# Mutating a minibinder against the lectin-like protein BA14k

The target is the lectin-like protein BA14k from Actinomycetes, possibly just one domain of it.

Target sequence: MAAGALLGITGAVASTSPASAATGSVSMQAACDNQYPGQGRVARIRTWNAFGWKCVTGVVPVADGPIDVSRQCRTQYRNPSAYSAYRNYSDPYSWYCVF

Starting binder sequence: SSSQIKSILENLREMRKVVKVAAAEGDKDGIAVMKWNLRQVKHKMKQIRESKDFSKEEYIKIYTEAQAIAKDIMRMLEEIEAKSQ

Computed backbone of the complex, before any changes:
Amino acid sequence: MAAGALLGITGAVASTSPASAATGSVSMQAACDNQYPGQGRVARIRTWNAFGWKCVTGVVPVADGPIDVSRQCRTQYRNPSAYSAYRNYSDPYSWYCVF
Amino acid sequence: SSSQIKSILENLREMRKVVKVAAAEGDKDGIAVMKWNLRQVKHKMKQIRESKDFSKEEYIKIYTEAQAIAKDIMRMLEEIEAKSQ
């Protein structure tokens, strides 16, 4: 509803702004680069769902790292109030930022 | 704006629907991701509550429901964490 509703909703809104919150894409690779700096980690989907993303390295004994998607939203859009959301739990590519 | 708090409510409803499944299919990392996201959503809710536009009864009702759902999700996450200890 968030991103799709923004594009498809043309109701009687008098405002010049969209009827829904502003949204934007989020880069999982950039999240890995920012959250684990200097480690050369690659964003990979380990499980096919929204929470299956990891920042992966081949360096023993360094384990995969989780991705703080809301943190990346704050960094990528330089907005301390930005947070992340996903449209579909079953789709790891459905993450987006909300402003 | 009114779209911000409505969007938050819809996102929280979705998260509540999947919290048990996501915790079971994920690992401790999935719980961490949900907690990070939820904390940031709560931060945004506080910002909205403090805005000049937050006097309308409709917005207060939506905010109250969103707040209840956020508390419910955090309780569920903490229960799942405690059982995995």

All structures here are computed, and the effect of each mutation is inferred from those predictions rather than measured.

Round 1. We begin with three binder mutations, E25N, D29M and Q40W. E25 hydrogen-bonds to target N49 and Y89, while D29 lies against target P66 and forms a salt bridge with K54. Q40 fits among target S70, R74, A82 and Y83, bonding to R74 and the backbone of P80 and A82. Given these mutations, we would expect greatly diminished binding. The variant has no reliable placement on the target. The lost charges or the bulky tryptophan could be responsible, but we cannot separate them.

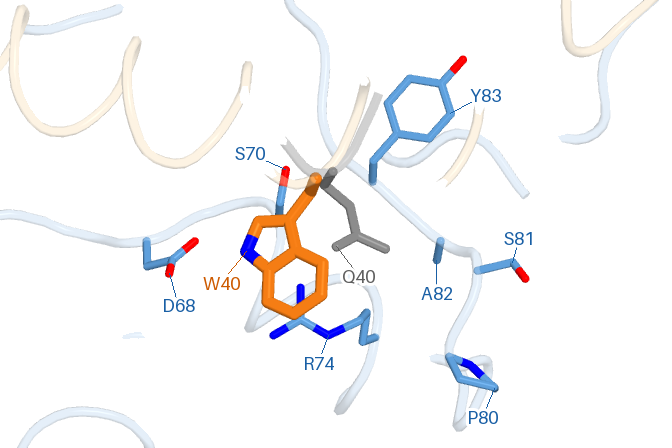
Q40W with target D68, S70, R74 and P80 to Y83; in all close-ups the old side chain is gray, the new one orange and the target's residues blue. Each close-up shows one of several predicted models, with close polar atoms joined by dashes; the discussion ignores those that don't recur across predictions.

Round 2. Still on the starting design, we try S7K, D27E and W36F. S7 grazes target A21 and Y83, D27 pairs with target K54, and W36 covers target P66, I67 and D68. Predicted binding deteriorates sharply, and no convincing complex forms. Phenylalanine may cover too little of the loop beneath the tryptophan, although either companion mutation could also be at fault.

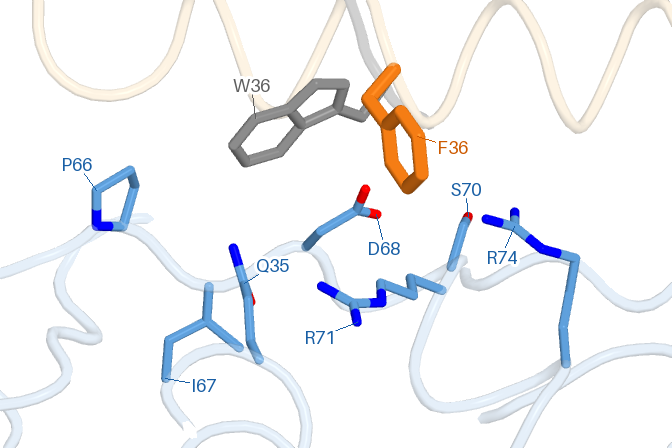
W36F, laid onto the earlier design's pose, with target Q35, P66 to D68, S70, R71 and R74.

Round 3. K44R changes a lysine on the binder's second helix that rests against target S81 and Y83. If this mutation were made, binding would probably be improved, so we carry it forward. Arginine keeps both contacts and adds a hydrogen bond to the S81 backbone, while binder H43 gains a bond to S81 too. The charge is unchanged, so the benefit likely comes from the guanidinium group, which offers more hydrogen-bond donors than lysine's amine.

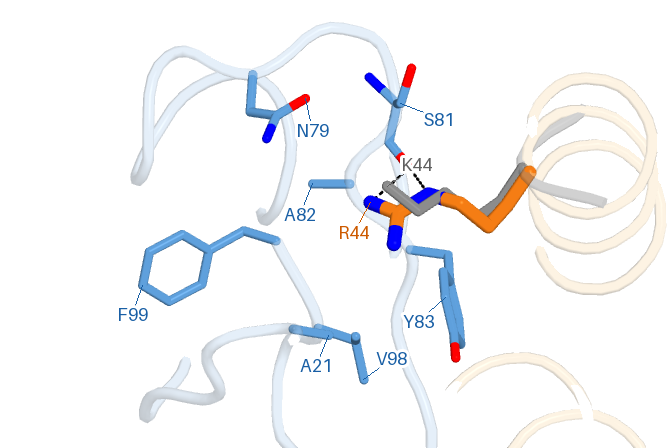
K44R with target A21, N79, S81 to Y83, V98 and F99.

Round 4. E14A and A22H both lie on the first helix. E14 only brushes target Y86 and Y89, whereas A22 sits against target F51 and Y89. With this pair, we would expect much weaker binding than for the best design so far. The binder finds no settled position. A polar imidazole may suit that aromatic patch poorly, or the glutamate may matter more than its light contacts suggest.

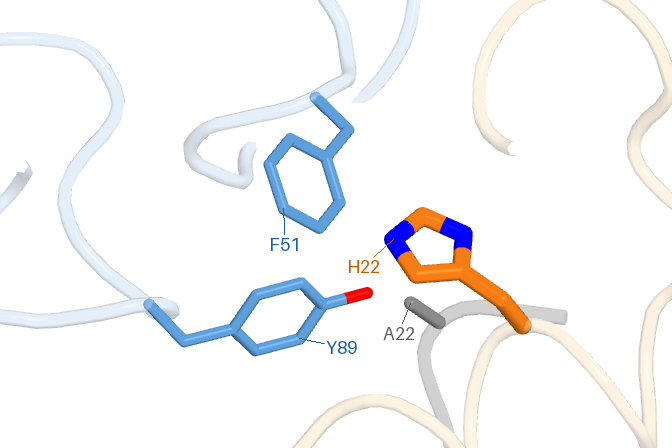
A22H, laid onto the earlier design's pose, with target F51 and Y89.

Round 5. E14Q, on its own, replaces the acid at the fringe of target Y86 and Y89 with an amide of the same length. Predicted binding falls far below the best design so far, again without a dependable complex. The sparse contacts of E14 do not explain this, and I would hesitate to draw a general rule about charge from it.

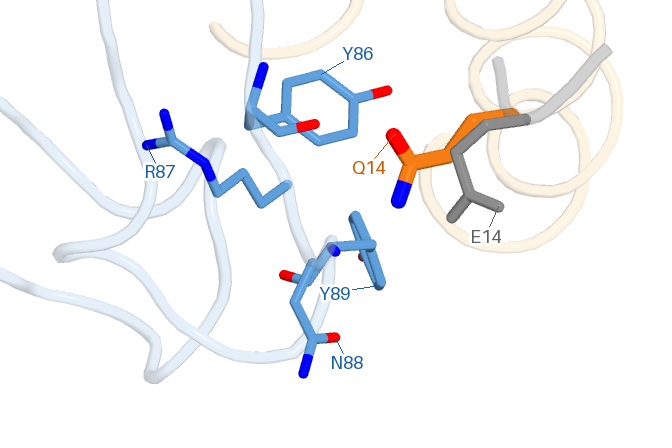
E14Q with target Y86, R87, N88 and Y89.

Round 6. Next come V21K, A22L and N37Q. V21 touches target Y89, A22 touches F51 and Y89, and N37 hydrogen-bonds to target S70 and to both the side chain and backbone of S84. With these in place, binding would probably be greatly improved, and all three are kept. K21 still lies against Y89, L22 rests on F51, and Q37 retains the serine bonds while also reaching target W95. Elsewhere, binder E14 now packs against and bonds to target Y86, and V18 meets F51, although E25 loses its bond to Y89 and V33 leaves W95. Leucine's larger nonpolar surface and glutamine's extra reach are plausible contributors, but no single mutation can take the credit.

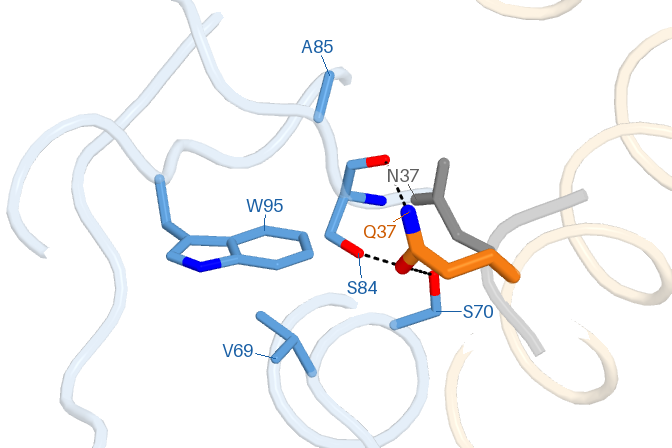
N37Q with target V69, S70, S84, A85 and W95.

Round 7. E14D shortens the glutamate now engaged with target Y86, and Q47R replaces a glutamine in light contact with target S81. Given this pair, expected binding is greatly diminished. D14 keeps a hydrogen bond to Y86 but no longer packs against it, and R47 leans on S81. The whole binder shifts, with I8 losing target Y83 and Q40 losing its packing on R74 and its bond to the P80 backbone. Either the shorter acid or the larger arginine might pull the helices out of position.

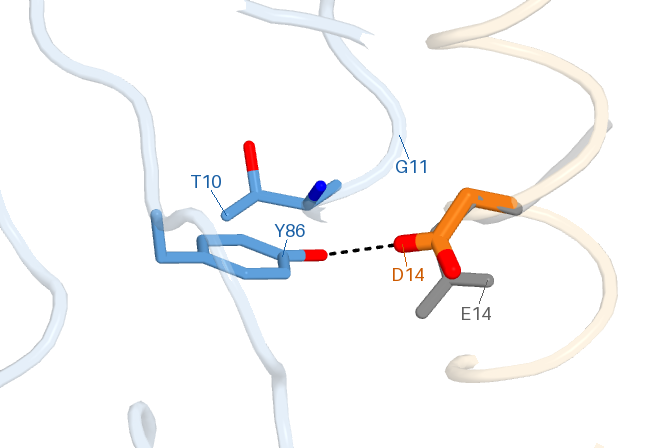
E14D, with the old binder laid onto the new pose, and target T10, G11 and Y86.

Round 8. K21E reverses the charge beside target Y89, and Q40L replaces the glutamine bonded to target R74 and the backbone of P80 and A82. Predicted binding drops steeply against the best design so far, leaving no trustworthy pose. Leucine's branched, nonpolar end may fit badly among those polar groups, but the charge reversal is an equally open suspect.

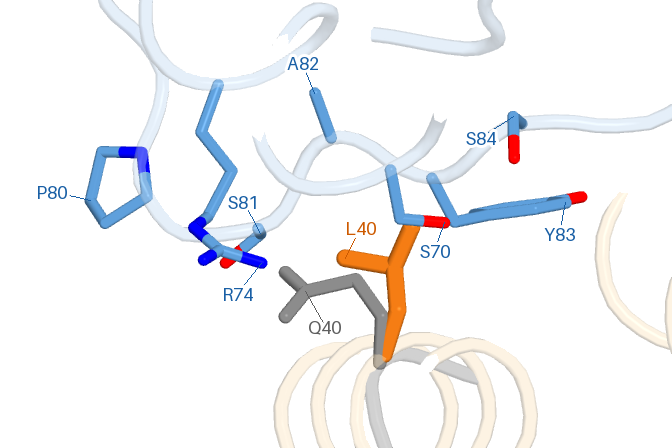
Q40L, laid onto the earlier design's pose, with target S70, R74 and P80 to S84.

Round 9. W36N alone alters the tryptophan lying across target P66, I67 and D68. If it were made, binding would probably be severely compromised. No well-defined complex emerges, and this time the loss belongs to one position. A small polar amide presumably cannot replace the broad surface that the indole lays over this loop.

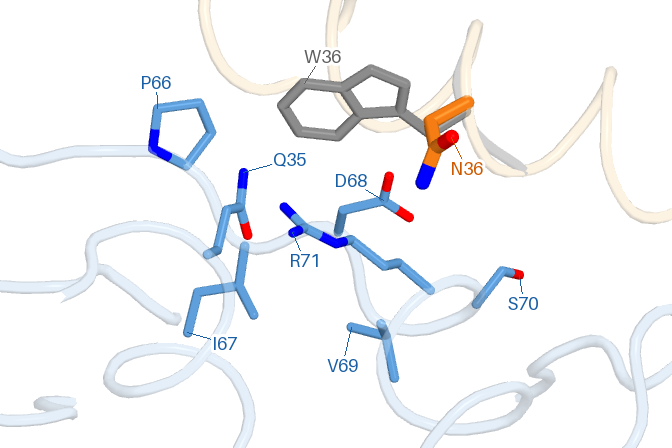
W36N, laid onto the earlier design's pose, with target Q35 and P66 to R71.

Round 10. W36K and Q40Y change residues one helical turn apart, the first covering target P66 to D68 and the second nestled among S70, R74, A82 and Y83. Given both, we would expect far weaker binding. The binder's placement is again uncertain. Lysine could in principle pair with target D68, but it lacks the flat ring, and tyrosine may crowd its site.

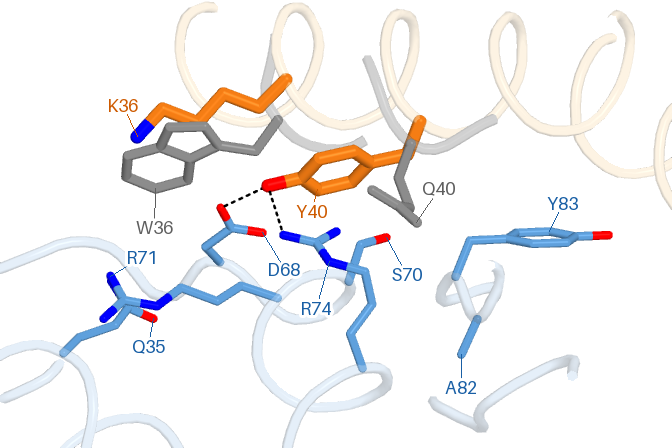
Q40Y and W36K with target Q35, D68, S70, R71, R74, A82 and Y83.

Round 11. Q37V replaces the glutamine that bonds to target S70 and S84 and touches W95. Predicted binding deteriorates badly, with no credible docking. Valine is short, branched close to the backbone and unable to hydrogen-bond through its side chain, so it probably neither reaches W95 nor suits the serines.

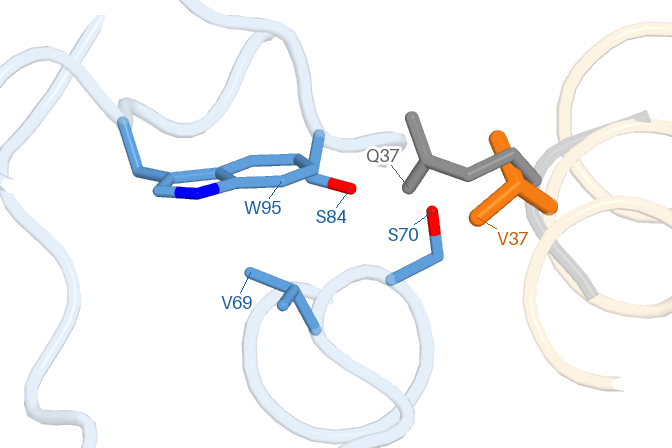
Q37V, laid onto the earlier design's pose, with target V69, S70, S84 and W95.

Round 12. We now try S7H and Q40A. S7 has no persistent contact with the target, while Q40 still bonds to target R74 and the backbone of P80 and A82. With these mutations, binding would probably be improved, and this becomes the best design so far. H7 packs against target Y83 and hydrogen-bonds to both Y83 and Y96. A40 keeps only the Y83 contact, and binder H43 loses its bond to S81. The glutamine's hydrogen bonds thus appear dispensable here, which hints that tryptophan, leucine and tyrosine were awkward in size or shape. We cannot tell whether alanine helps or is merely offset by the histidine.

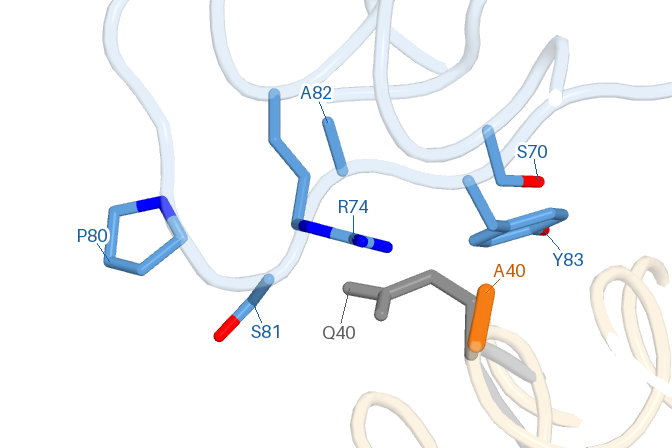
Q40A with target S70, R74 and P80 to Y83.

Round 13. E25W changes a residue that no longer makes lasting contact with the target, and W36K swaps out the ring over target P66 to D68. Given these two, expected binding is greatly diminished. The prediction yields no reliable arrangement. As in every other replacement of W36, losing the indole is a likely cause, so we learn little about position 25.

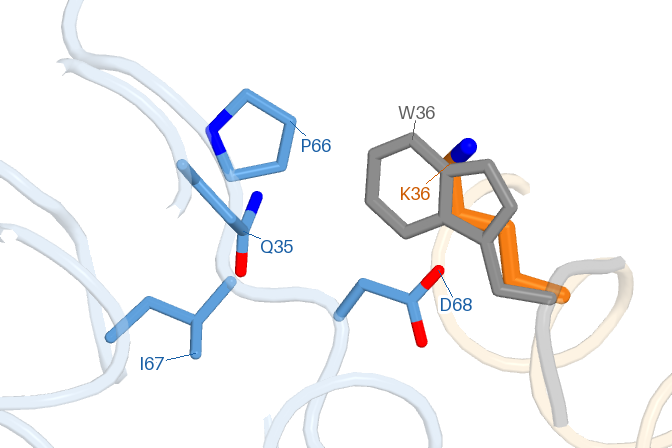
W36K with target Q35, P66, I67 and D68.

Round 14. Here the mutations are S3A, E14Q and M34L. S3 makes no regular target contact, E14 lies against and bonds to target Y86, and M34 touches target F51. Predicted binding holds about steady, so the best design so far stands. A3 grazes target A21, L34 keeps the F51 contact, and Q14 still packs against Y86 while bonding to its backbone. Binder N11 gains a bond to the target S84 backbone as Q37 loses its bonds to both serines, so those bonds alone may not explain glutamine's value. E14Q, so costly in round 5, is tolerated in this setting, perhaps because the interface now has more support elsewhere.

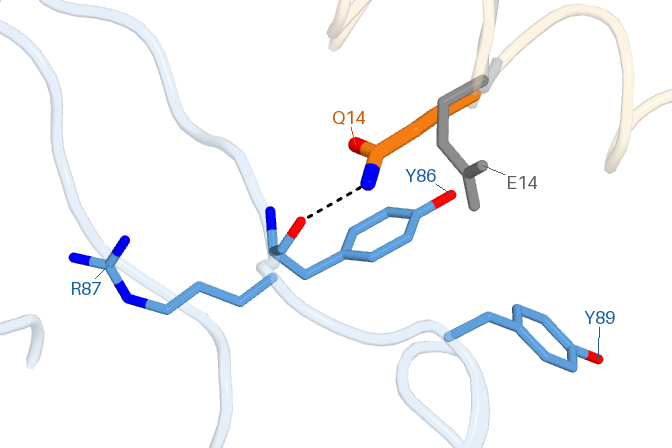
E14Q with target Y86, R87 and Y89.

Round 15. S3A and E14Q are now combined with V18S, which replaces a valine touching target F51 and Y89. If all three were made, binding would probably be much the same, and they are not kept. A3 stays largely clear of the target, and Q14 again bonds to the Y86 backbone. S18 gives up F51, keeps Y89 and hydrogen-bonds to Y86. Binder H7 picks up target V98, while R44 loses its bond to the S81 backbone. These gains and losses may simply cancel.

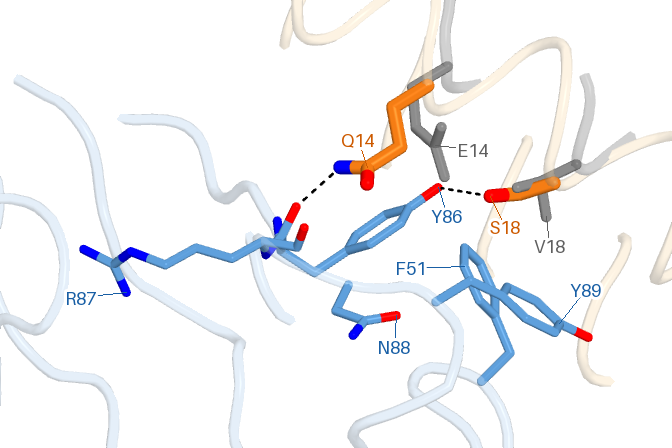
E14Q and V18S with target F51 and Y86 to Y89.

Round 16. V18S alone tests the valine between target F51 and Y89. We would expect binding to be essentially unaltered, so the valine stays. Serine again trades the F51 contact for a hydrogen bond to Y86. Binder H7 reaches target V98, L22 touches Y89 and D27 pairs with K54, while E14 and R44 lose their bonds to Y86 and the S81 backbone. The site seems to accept either a small nonpolar or a small polar residue.

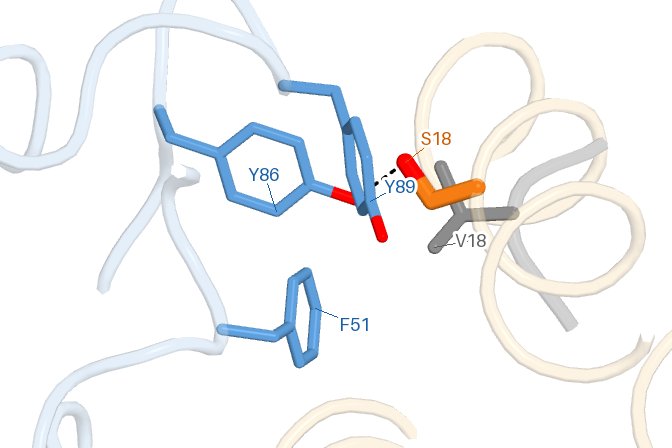
V18S with target F51, Y86 and Y89.

The best design overall comes from round 12 and carries S7H, V21K, A22L, N37Q, Q40A and K44R. Its interface is modelled with confidence, and its predicted binding is far better than that of the starting design.

Final binder sequence: SSSQIKHILENLREMRKVVKKLAAEGDKDGIAVMKWQLRAVKHRMKQIRESKDFSKEEYIKIYTEAQAIAKDIMRMLEEIEAKSQ

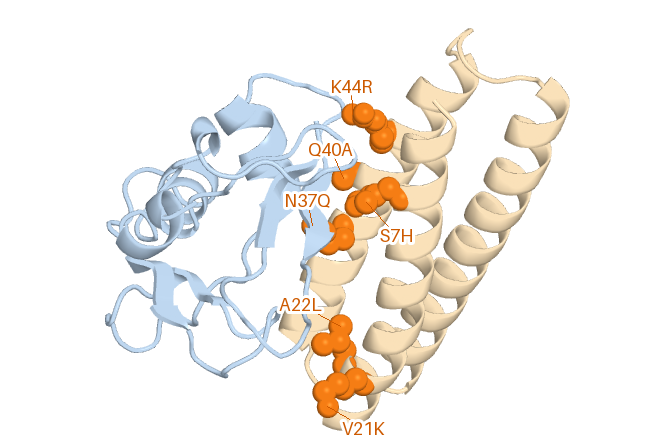
The whole final complex, with the target pale blue, the binder pale orange and side chains that differ from the start as orange spheres.

The predictions favor a second helix that lays tryptophan at position 36 over target P66 to D68 and extends glutamine at 37 toward S70, S84 and W95. Arginine is preferred to lysine at 44, against target S81 and Y83. These three choices each have support from a single mutation. Position 40 appears to suit alanine or glutamine, and D29 retains its salt bridge with target K54.

On the first helix, the favored design meets the target's aromatic residues, with histidine at 7 against Y83 and Y96, lysine at 21 along Y89, and leucine at 22 on F51 beside binder V33 and M34. Those mutations were only tested in combination. Position 14 does well with glutamate against target Y86, and glutamine passes only in the later designs. Positions 3, 18 and 34 tolerate the modest changes tried.

The predictions argue against replacing W36 or putting valine at 37. Less certainly, since other mutations came with them, they also disfavor bulky residues at 40 and shortening position 14.